Client: My target is an ABM domain-containing protein from Nocardia, possibly just one domain of it: MIAVIAELIVQDGKGAELEAVVADLVGQIERNEPGNRAYRLVRSQSDPNSYRIFELYDDQSALEAHGKSEHFRAAGQRLAPLLAGAPKIEYFDAV

The starting design is this antibody Fv: VH: QVQLVQSGAEVKKPGASVKVSCKASGYLDDLLAIHWVRQAPGQRLEWMGWINIEDGATKYSQKFQGRVTITRDTSASTAYMELSSLRSEDTAVYYCAGPDEESGAFLILHYWGQGTLVTVSS VL: DIQMTQSPSTLSASVGDRVTITCRASQSINIFLAWYQQKPGKAPKLLIYDADDLESGVPSRFSGSGSGTEFTLTISSLQPDDFATYYCQQYNIVSVTFGQGTKVEIK

A model of the two together, with the target as the first chain:
């Protein structure tokens, strides 16, 4: 099982838009990604522009299916202008 | 299948601005985005930013933030890149590029313009 | 920004050789890597996207592999048309970074 933690820093005043994009993406993941076990957006309590996404996938094949999916790429197009910089993405083996 | 045709070479002095055009064959709004990438002589490709054709939203490389402006005019099927406060190190070939609409892959550069040489000299 | 480092910077090879070029990312980019070919005076041409997916019309002698931080472009049997400079590109959602390039020259 593979875990992912993505750090997203949003531009000032764009948090609500980011949250809306991710909410739509979560719905698409629930419908179309049987290999995803969790996908949760969280916001820093100390920096309202700082977000994390916690993700869990059954295996590498499930993670690749997520990254190649039309709904993930469409969400990426909508997210990109909202972000202040490149996301920081780290991959973990779930123990 | 999509052709991107850029404006001709330009010579500028330090401190000036340059605006390069990129005309798409057919309708520009058949493209997801237009990116601008430059290449100084003998150097690597350097991404400058993109514009989302549908809504006009932009993202700029941190290096060019504050100096670059990317726009589009869908009625003219043309995207533009303007770089201000030019310096000699801005001498480069400037490319426009865009993704294949059918792939849905916004950041993969399938189509490329022919390039526009911008020379900055005193 | 994510930095991309290619090796080697220059490679001398003969027609028929197997050629391998590597690209390393400063942090994980999962599979979000493309390879481009560029000839002098020409715009780059997309070869491979998503680390291992071959672009339409690109010869099958080109292949890609890797994930995370280390990626490889392989030319199984070098042809005269393949002498060029090759660039990797990361595209992790919002931005694009290119490697410095690998020039493949005639030995």
């Amino acid at each position: 099982m593979i875990a992912v933690i993505a750090e997203l820093i949003v531009q000032d005043g764009k948090g609500a838009e980011l949250e809306a994009v991710v909410a739509d993406l979560v719905g698409q993941i629930e419908r179309n990604e049987p290999g995803n076990r969790a996908y949760r957006l969280v916001r820093s309590q100390s920096d309202p522009n700082s977000y994390r996404i916690f993700e869990l996938y059954d295996d590498q094949s499930a993670l690749e299916a997520h990254g190649k999916s039309e709904h993930f790429r469409a969400a990426g197009q909508r997210l990109a202008p909202l972000l202040a910089g490149a996301p920081k993405i780290e991959y973990f083996d779930a123990v | 299948q999509v052709q991107l045709v850029q404006s001709g070479a330009e010579v500028k002095k330090p401190g000036a601005s340059v605006k390069v055009s990129c005309k798409a064959s057919g309708y520009l709004d058949d493209l997801l985005a237009i990116h601008w990438v430059r290449q100084a002589p003998g150097q690597r490709l350097e991404w400058m930013g993109w514009i989302n054709i549908e809504d006009g939203a932009t993202k700029y490389s941190q290096k060019f933030q504050g100096r670059v402006t990317i726009t589009r005019d869908t009625s003219a099927s043309t995207a533009y890149m303007e770089l201000s406060s030019l310096r000699s190190e801005d001498t480069a070939v400037y490319y426009c590029a865009g993704p294949d609409e059918e792939s849905g892959a916004f950041l993969i550069l399938h189509y490329w313009g022919q390039g526009t040489l911008v020379t900055v000299s005193s | 920004d994510i930095q991309m480092t290619q090796s080697p910077s220059t490679l001398s090879a003969s027609v028929g050789d197997r050629v391998t070029i590597t690209c390393r990312a400063s942090q994980s980019i999962n599979i979000f890597l493309a390879w481009y070919q560029q000839k002098p005076g020409k715009a780059p041409k997309l070869l491979i996207y998503d680390a291992d997916d071959l672009e339409s019309g690109v010869p099958s002698r080109f292949s890609g592999s890797g994930s995370g931080t280390e990626f490889t472009l392989t030319i199984s049997s070098l042809q005269p048309d393949d002498f060029a400079t090759y660039y990797c590109q990361q595209y992790n959602i919002v931005s694009v970074t290119f490697g410095q390039g690998t020039k493949v020259e005639i030995k």

How does it sit?

Consultant: All structures and effects here are predictions, with no input from binding measurements. Numbering runs sequentially along each chain.

The Fv covers a helical face of the target and the neighbouring loop and strand. VH Trp50 rests on target Ala80 and Pro81, VH Phe106 meets Gln77, and VH Lys59 hydrogen-bonds to the Leu83 backbone. VL Asp50 forms a salt bridge with target Arg73, while VL Asp52 and Asp53 pair with Lys68. VL Phe32 lies against target Gly67 and Phe72, and VL Ile93 and Val94 cover the loop around Pro87. Each round modifies the best design so far and is judged against it.

Client: What verdict would you give VH Phe106→Leu with VL Asp50→Arg?

Consultant: Very unfavourable; predicted binding falls sharply. The model cannot place this variant reliably, so its contacts are unknown. Phe106 had target Gln77 as its partner, and Asp50 had Arg73. Putting arginine opposite arginine plausibly turns attraction into repulsion, but either mutation could be responsible. Both are dropped.

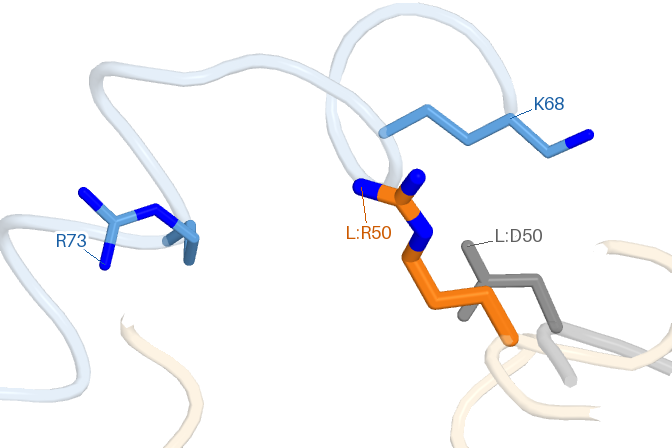
VL Asp50→Arg near target Lys68 and Arg73, with the old side chain gray, the new one orange and target residues blue. Throughout, dashed lines are the polar contacts of just the one model drawn; the text follows the consensus of the predictions, so the two can differ.

Client: Judge the VL Asn92→Arg variant: does binding drop?

Consultant: Yes, it is predicted to drop steeply. Asn92 only grazes target Pro87 and Ile89, and with arginine no convincing complex emerges. A long, charged side chain may not fit beside those nonpolar residues. Asn92 stays.

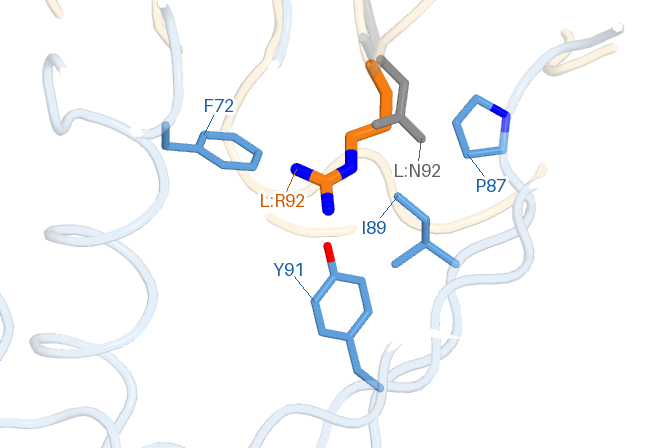
VL Asn92→Arg near target Pro87 and Ile89.

Client: Does VH Asn52→Tyr make this a better or a worse binder?

Consultant: Neither; it is expected to stay comparable. Asn52 brushes target Gln77, whereas tyrosine settles against Pro81. Elsewhere, VH Leu32 gains contact with target Gln77, VH Phe106 with Ala80, and VL Ile31 with Gly67. The contacts don't explain why this brings no benefit, and the tyrosine is not kept.

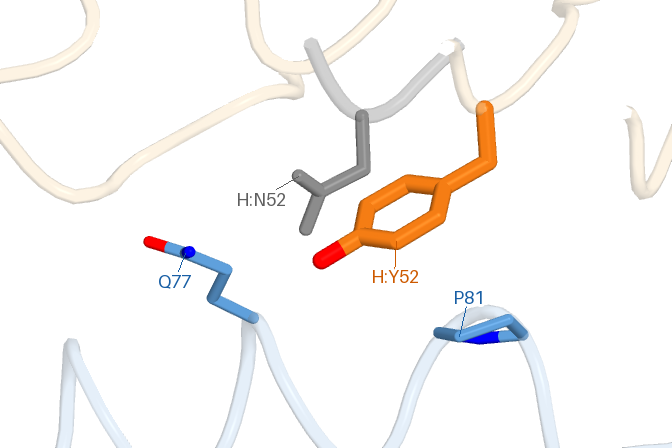
VH Asn52→Tyr near target Gln77 and Pro81.

Client: Quick check on VH Leu32→Lys with VL Ile31→Phe: gain, loss, or wash?

Consultant: A predicted gain. VH Leu32 hardly reaches target Gln77, while Lys32 makes a backbone hydrogen bond with it. VL Ile31 leans on target Lys68, and Phe31 extends that to Glu64 and Gly67. VH Phe106 also picks up target Gly76, and VL Ile2 picks up Ala86.

Glycine has no side chain, so a flat ring can lie close to the helix there. That may help, though this round cannot separate the mutations. Both enter the best design so far.

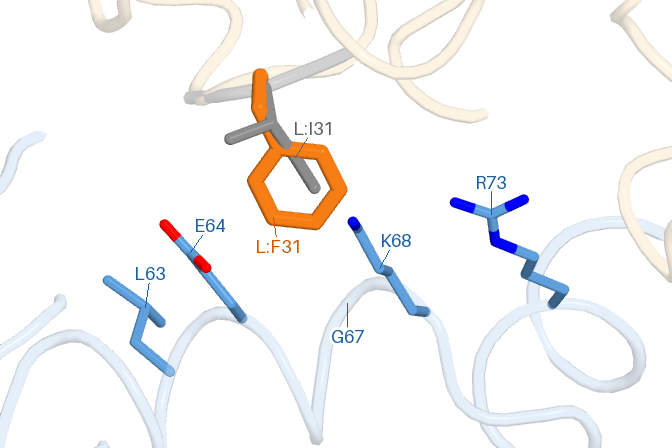
VL Ile31→Phe near target Glu64, Gly67 and Lys68.

Client: Suppose VH Ala105→Phe is introduced. What happens to binding?

Consultant: It is predicted to improve. Alanine already touches target Arg73, and phenylalanine keeps that partner while offering much more surface. An aromatic ring can lie along arginine's chain or face its positive charge, and either could explain the gain. Phe105 is carried forward.

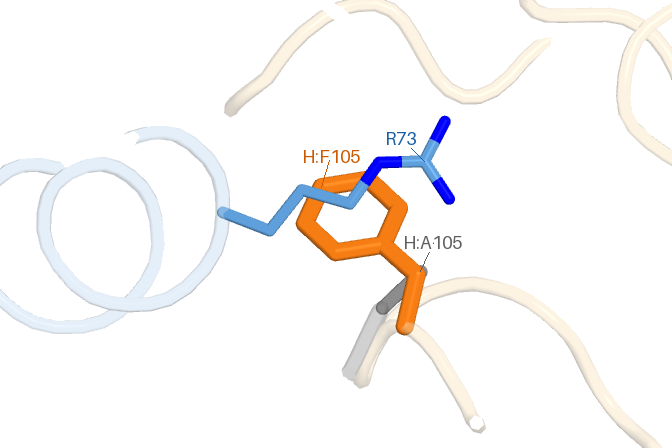
VH Ala105→Phe near target Arg73.

Client: What is your verdict on VH Phe105→Ile with VL Asp50→Leu?

Consultant: Strongly unfavourable; computed binding goes far down, and the binding position becomes uncertain. Phe105 and Asp50 both engage target Arg73, with Asp50 now also touching Lys68. The replacements offer neither a ring nor a negative charge, so Arg73 probably loses both kinds of support at once. Neither is kept.

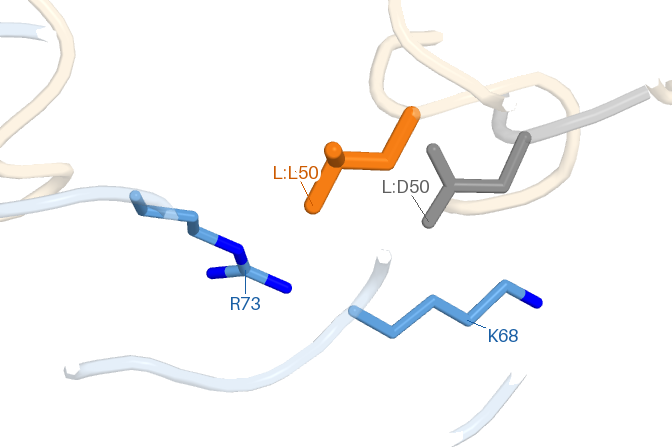
VL Asp50→Leu near target Lys68 and Arg73.

Client: Does binding drop with VL Phe32→Glu and VL Asp50→Thr?

Consultant: Yes, heavily, in the prediction. Phe32 covers target Gly67, whereas glutamate merely skims Phe72. Thr50 still touches target Lys68 but cannot form the Arg73 salt bridge. VH Trp50 also loses target Ala80 and Pro81, and VH Lys32 loses its hydrogen bond.

New contacts, including a salt bridge from VL Asp52 to target Lys68, do not compensate. Changes across both chains suggest that the whole Fv shifts. The pair is discarded.

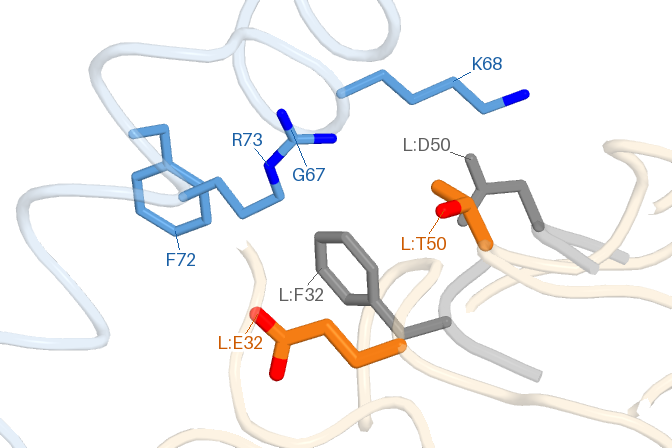
VL Asp50→Thr and Phe32→Glu near target Gly67, Lys68, Phe72 and Arg73.

Client: Would VH Thr58→Ser with VL Asp53→Asn give a better or a worse binder?

Consultant: A worse binder, by prediction. Threonine and serine at VH 58 both make only glancing contact with target Pro81. VL Asn53 gives up the salt bridge to target Lys68 and scarcely reaches it. VH Trp50 also loses target Pro81, VL Asp50 loses Lys68, and VL Asn30 loses its hydrogen bond to Tyr91. The missing charge is the likelier cause, though it is not isolated. Both are dropped.

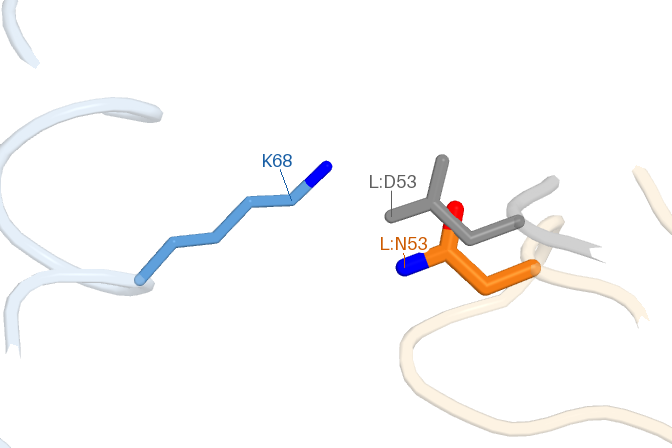
VL Asp53→Asn near target Lys68.

Client: And VH Trp50→Glu: gain, loss, or wash?

Consultant: A large predicted loss. Tryptophan spreads its broad ring over target Ala80 and Pro81, and with glutamate the model finds no dependable arrangement. That nonpolar patch offers nothing to offset burying a charge, so it probably needs a hydrophobic cover. Trp50 remains.

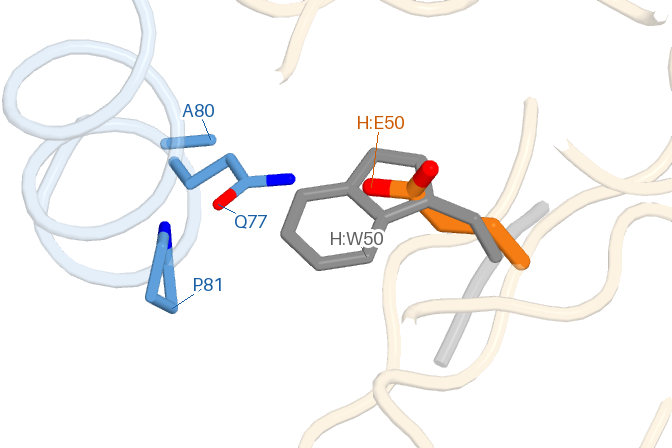
VH Trp50→Glu near target Ala80 and Pro81.

Client: What happens if VH Phe106→Leu and VL Phe31→Ile go in together?

Consultant: Binding is expected to weaken greatly, with no trustworthy complex to inspect. Phe106 lies over target Gly76 and Gln77, and Phe31 over Glu64, Gly67 and Lys68. Both rings cover a helical glycine, which branched side chains may do less well. However, earlier designs bind in the model with Ile31, so suspicion leans toward Leu106. Both phenylalanines stay.

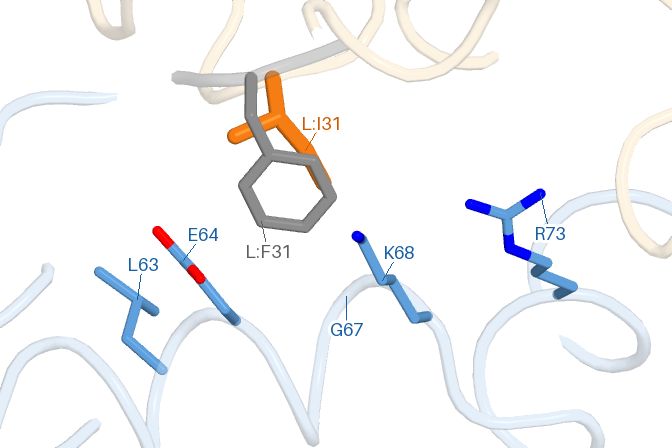
VL Phe31→Ile near target Glu64, Gly67 and Lys68.

Client: What verdict would you give VL Ser28→Ala with VL Asn30→Leu?

Consultant: Favourable; predicted binding goes up. Ala28 keeps serine's contact with target Tyr91. Leu30 gives up asparagine's hydrogen bond to Tyr91 but still rests against it and now reaches Leu63. Nonpolar coverage of this patch seems worth more than the hydrogen bond, although the credit belongs to the pair. Both join the best design so far.

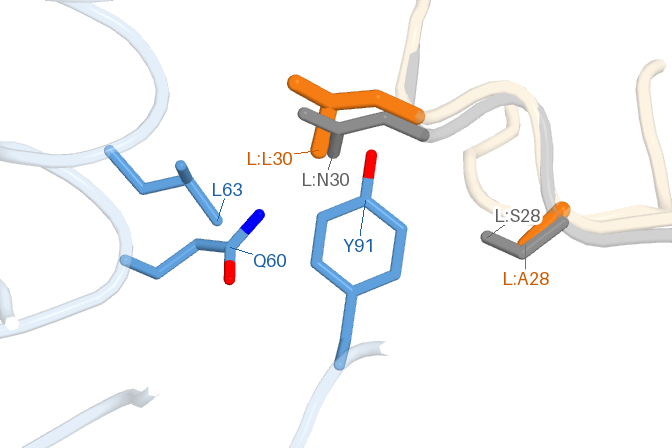
VL Asn30→Leu and Ser28→Ala near target Leu63 and Tyr91.

Client: Judge VL Phe31→Tyr: does binding drop?

Consultant: Yes, the model has it dropping sharply. Phenylalanine spans target Glu64, Gly67 and Lys68, while tyrosine retains only Glu64. The sole chemical difference is a hydroxyl, which may lack room or a polar partner and so displace the ring. Being aromatic is apparently not enough here, and Phe31 stays.

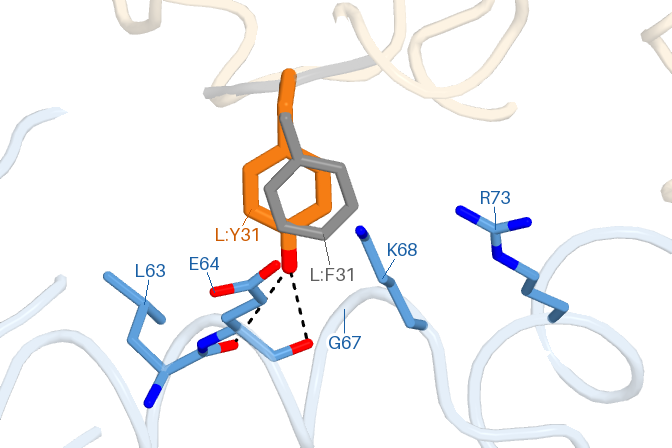
VL Phe31→Tyr near target Glu64, Gly67 and Lys68.

Client: Better or worse with VH Phe106→Ile and VL Asp53→Lys?

Consultant: A much worse binder, as predicted, and one that cannot be positioned with confidence. The ring over target Gly76 and Gln77 is removed, and the acid paired with Lys68 becomes another lysine. Poorer fit and charge repulsion are both plausible causes. Neither mutation is kept.

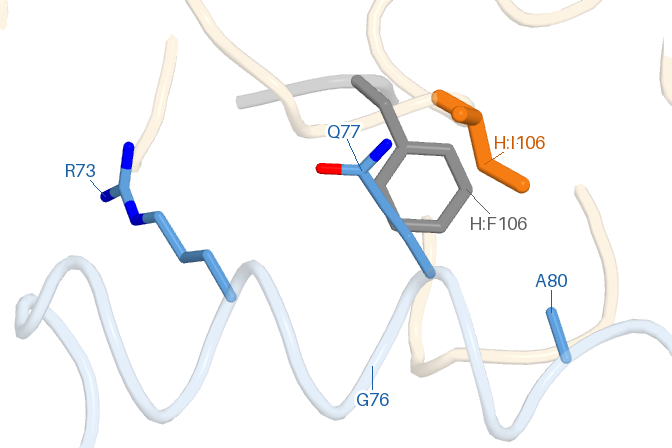
VH Phe106→Ile near target Gly76 and Gln77.

Client: Quick check on VH Phe105→Leu with VH Phe106→Arg: gain, loss, or wash?

Consultant: A large computed loss, without a reliable picture of the complex. These neighbouring rings cover target Arg73, Gly76 and Gln77. Removing both likely spoils that fit, and the new arginine may also be repelled by Arg73. The rings stay.

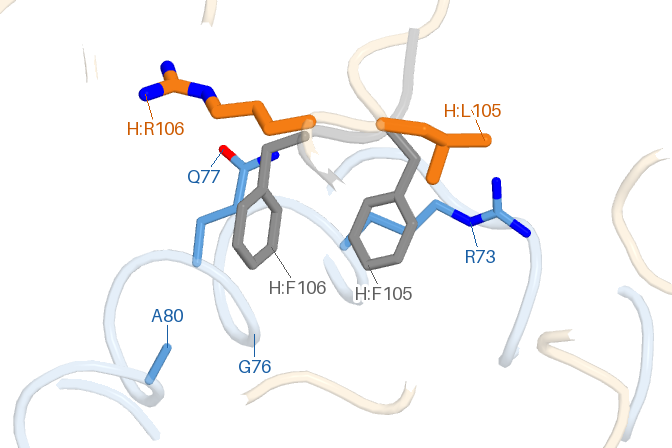
VH Phe106→Arg and Phe105→Leu near target Arg73, Gly76 and Gln77.

Client: Suppose VH Asn52→Leu is introduced. What happens to binding?

Consultant: It is expected to improve. Where asparagine only brushes target Gln77, leucine nestles against both Gln77 and Pro81. VH Phe106 trades target Gly76 for Ala80, and VH Lys32 loses its backbone hydrogen bond to Gln77, while VL Asn92 gains a hydrogen bond to the Pro87 backbone.

Leucine may fit between its partners better than tyrosine, which reaches only Pro81, though tyrosine was judged in an earlier design. Leu52 is carried forward.

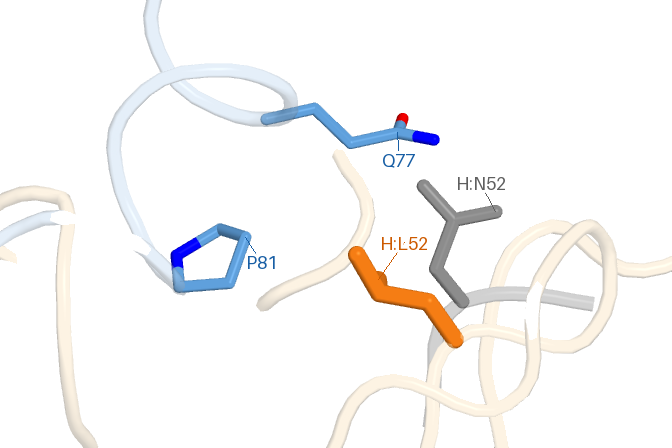
VH Asn52→Leu near target Gln77 and Pro81.

Client: Your verdict on VH Trp50→Val with VL Leu30→Ser?

Consultant: Very unfavourable; modelled binding falls a long way. Valine makes no lasting contact with the target, giving up tryptophan's hold on Ala80 and Pro81. Ser30 hydrogen-bonds to target Tyr91 but loses leucine's nonpolar contact with it and with Leu63. Both replacements are probably too small to cover their patches, and both are dropped.

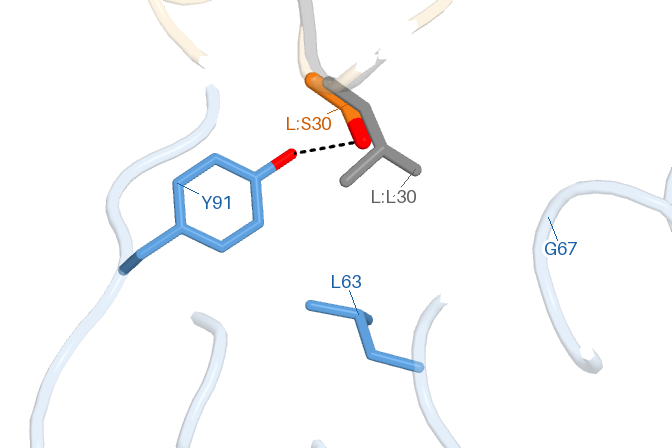
VL Leu30→Ser near target Leu63 and Tyr91.

Client: Does binding drop with VH Lys32→Leu?

Consultant: No, it is predicted to hold steady. Lysine now lies against target Gln77, and leucine makes only slight contact there, so that interaction seems to matter little. This hints that VL Phe31 supplied the gain when it arrived with Lys32, although the design has changed since. Lys32 is retained.

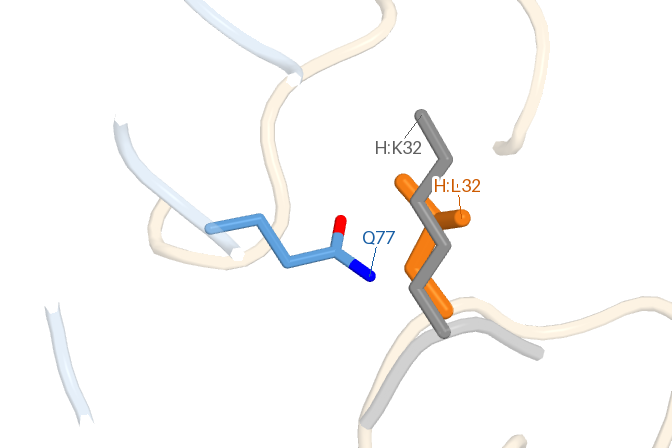
VH Lys32→Leu near target Gln77.

Client: Which design is best overall?

Consultant: The one carrying VH Leu32→Lys, Asn52→Leu and Ala105→Phe, with VL Ser28→Ala, Asn30→Leu and Ile31→Phe. It is predicted to bind far better than the start, with a confidently modelled interface.

Its sequence is: VH: QVQLVQSGAEVKKPGASVKVSCKASGYLDDLKAIHWVRQAPGQRLEWMGWILIEDGATKYSQKFQGRVTITRDTSASTAYMELSSLRSEDTAVYYCAGPDEESGFFLILHYWGQGTLVTVSS VL: DIQMTQSPSTLSASVGDRVTITCRASQAILFFLAWYQQKPGKAPKLLIYDADDLESGVPSRFSGSGSGTEFTLTISSLQPDDFATYYCQQYNIVSVTFGQGTKVEIK

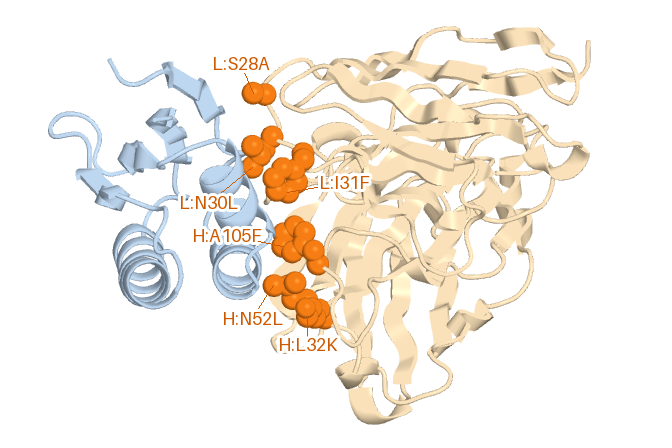
The whole final complex, with the target pale blue, the binder pale orange and side chains that differ from the start as orange spheres.

Client: So what does this target want from a binder?

Consultant: The predictions favor broad nonpolar contact supported by well-placed acids. On VH, that means Trp50 over target Ala80 and Pro81, Leu52 between Gln77 and Pro81, Phe105 against Arg73, and Phe106 over Gln77 and Ala80. On VL, it means Phe31 and Phe32 around target Gly67, Ala28 and Leu30 at the Tyr91 patch, and Asp50 and Asp53 facing Arg73 and Lys68. VH 32 accepts either lysine or leucine.

The clearest things to avoid are glutamate at VH 50, tyrosine at VL 31 and arginine at VL 92. The predictions also disfavor neutralizing or reversing the VL acids and replacing VH Phe105, VH Phe106 or VL Phe32, though that evidence comes only from paired mutations.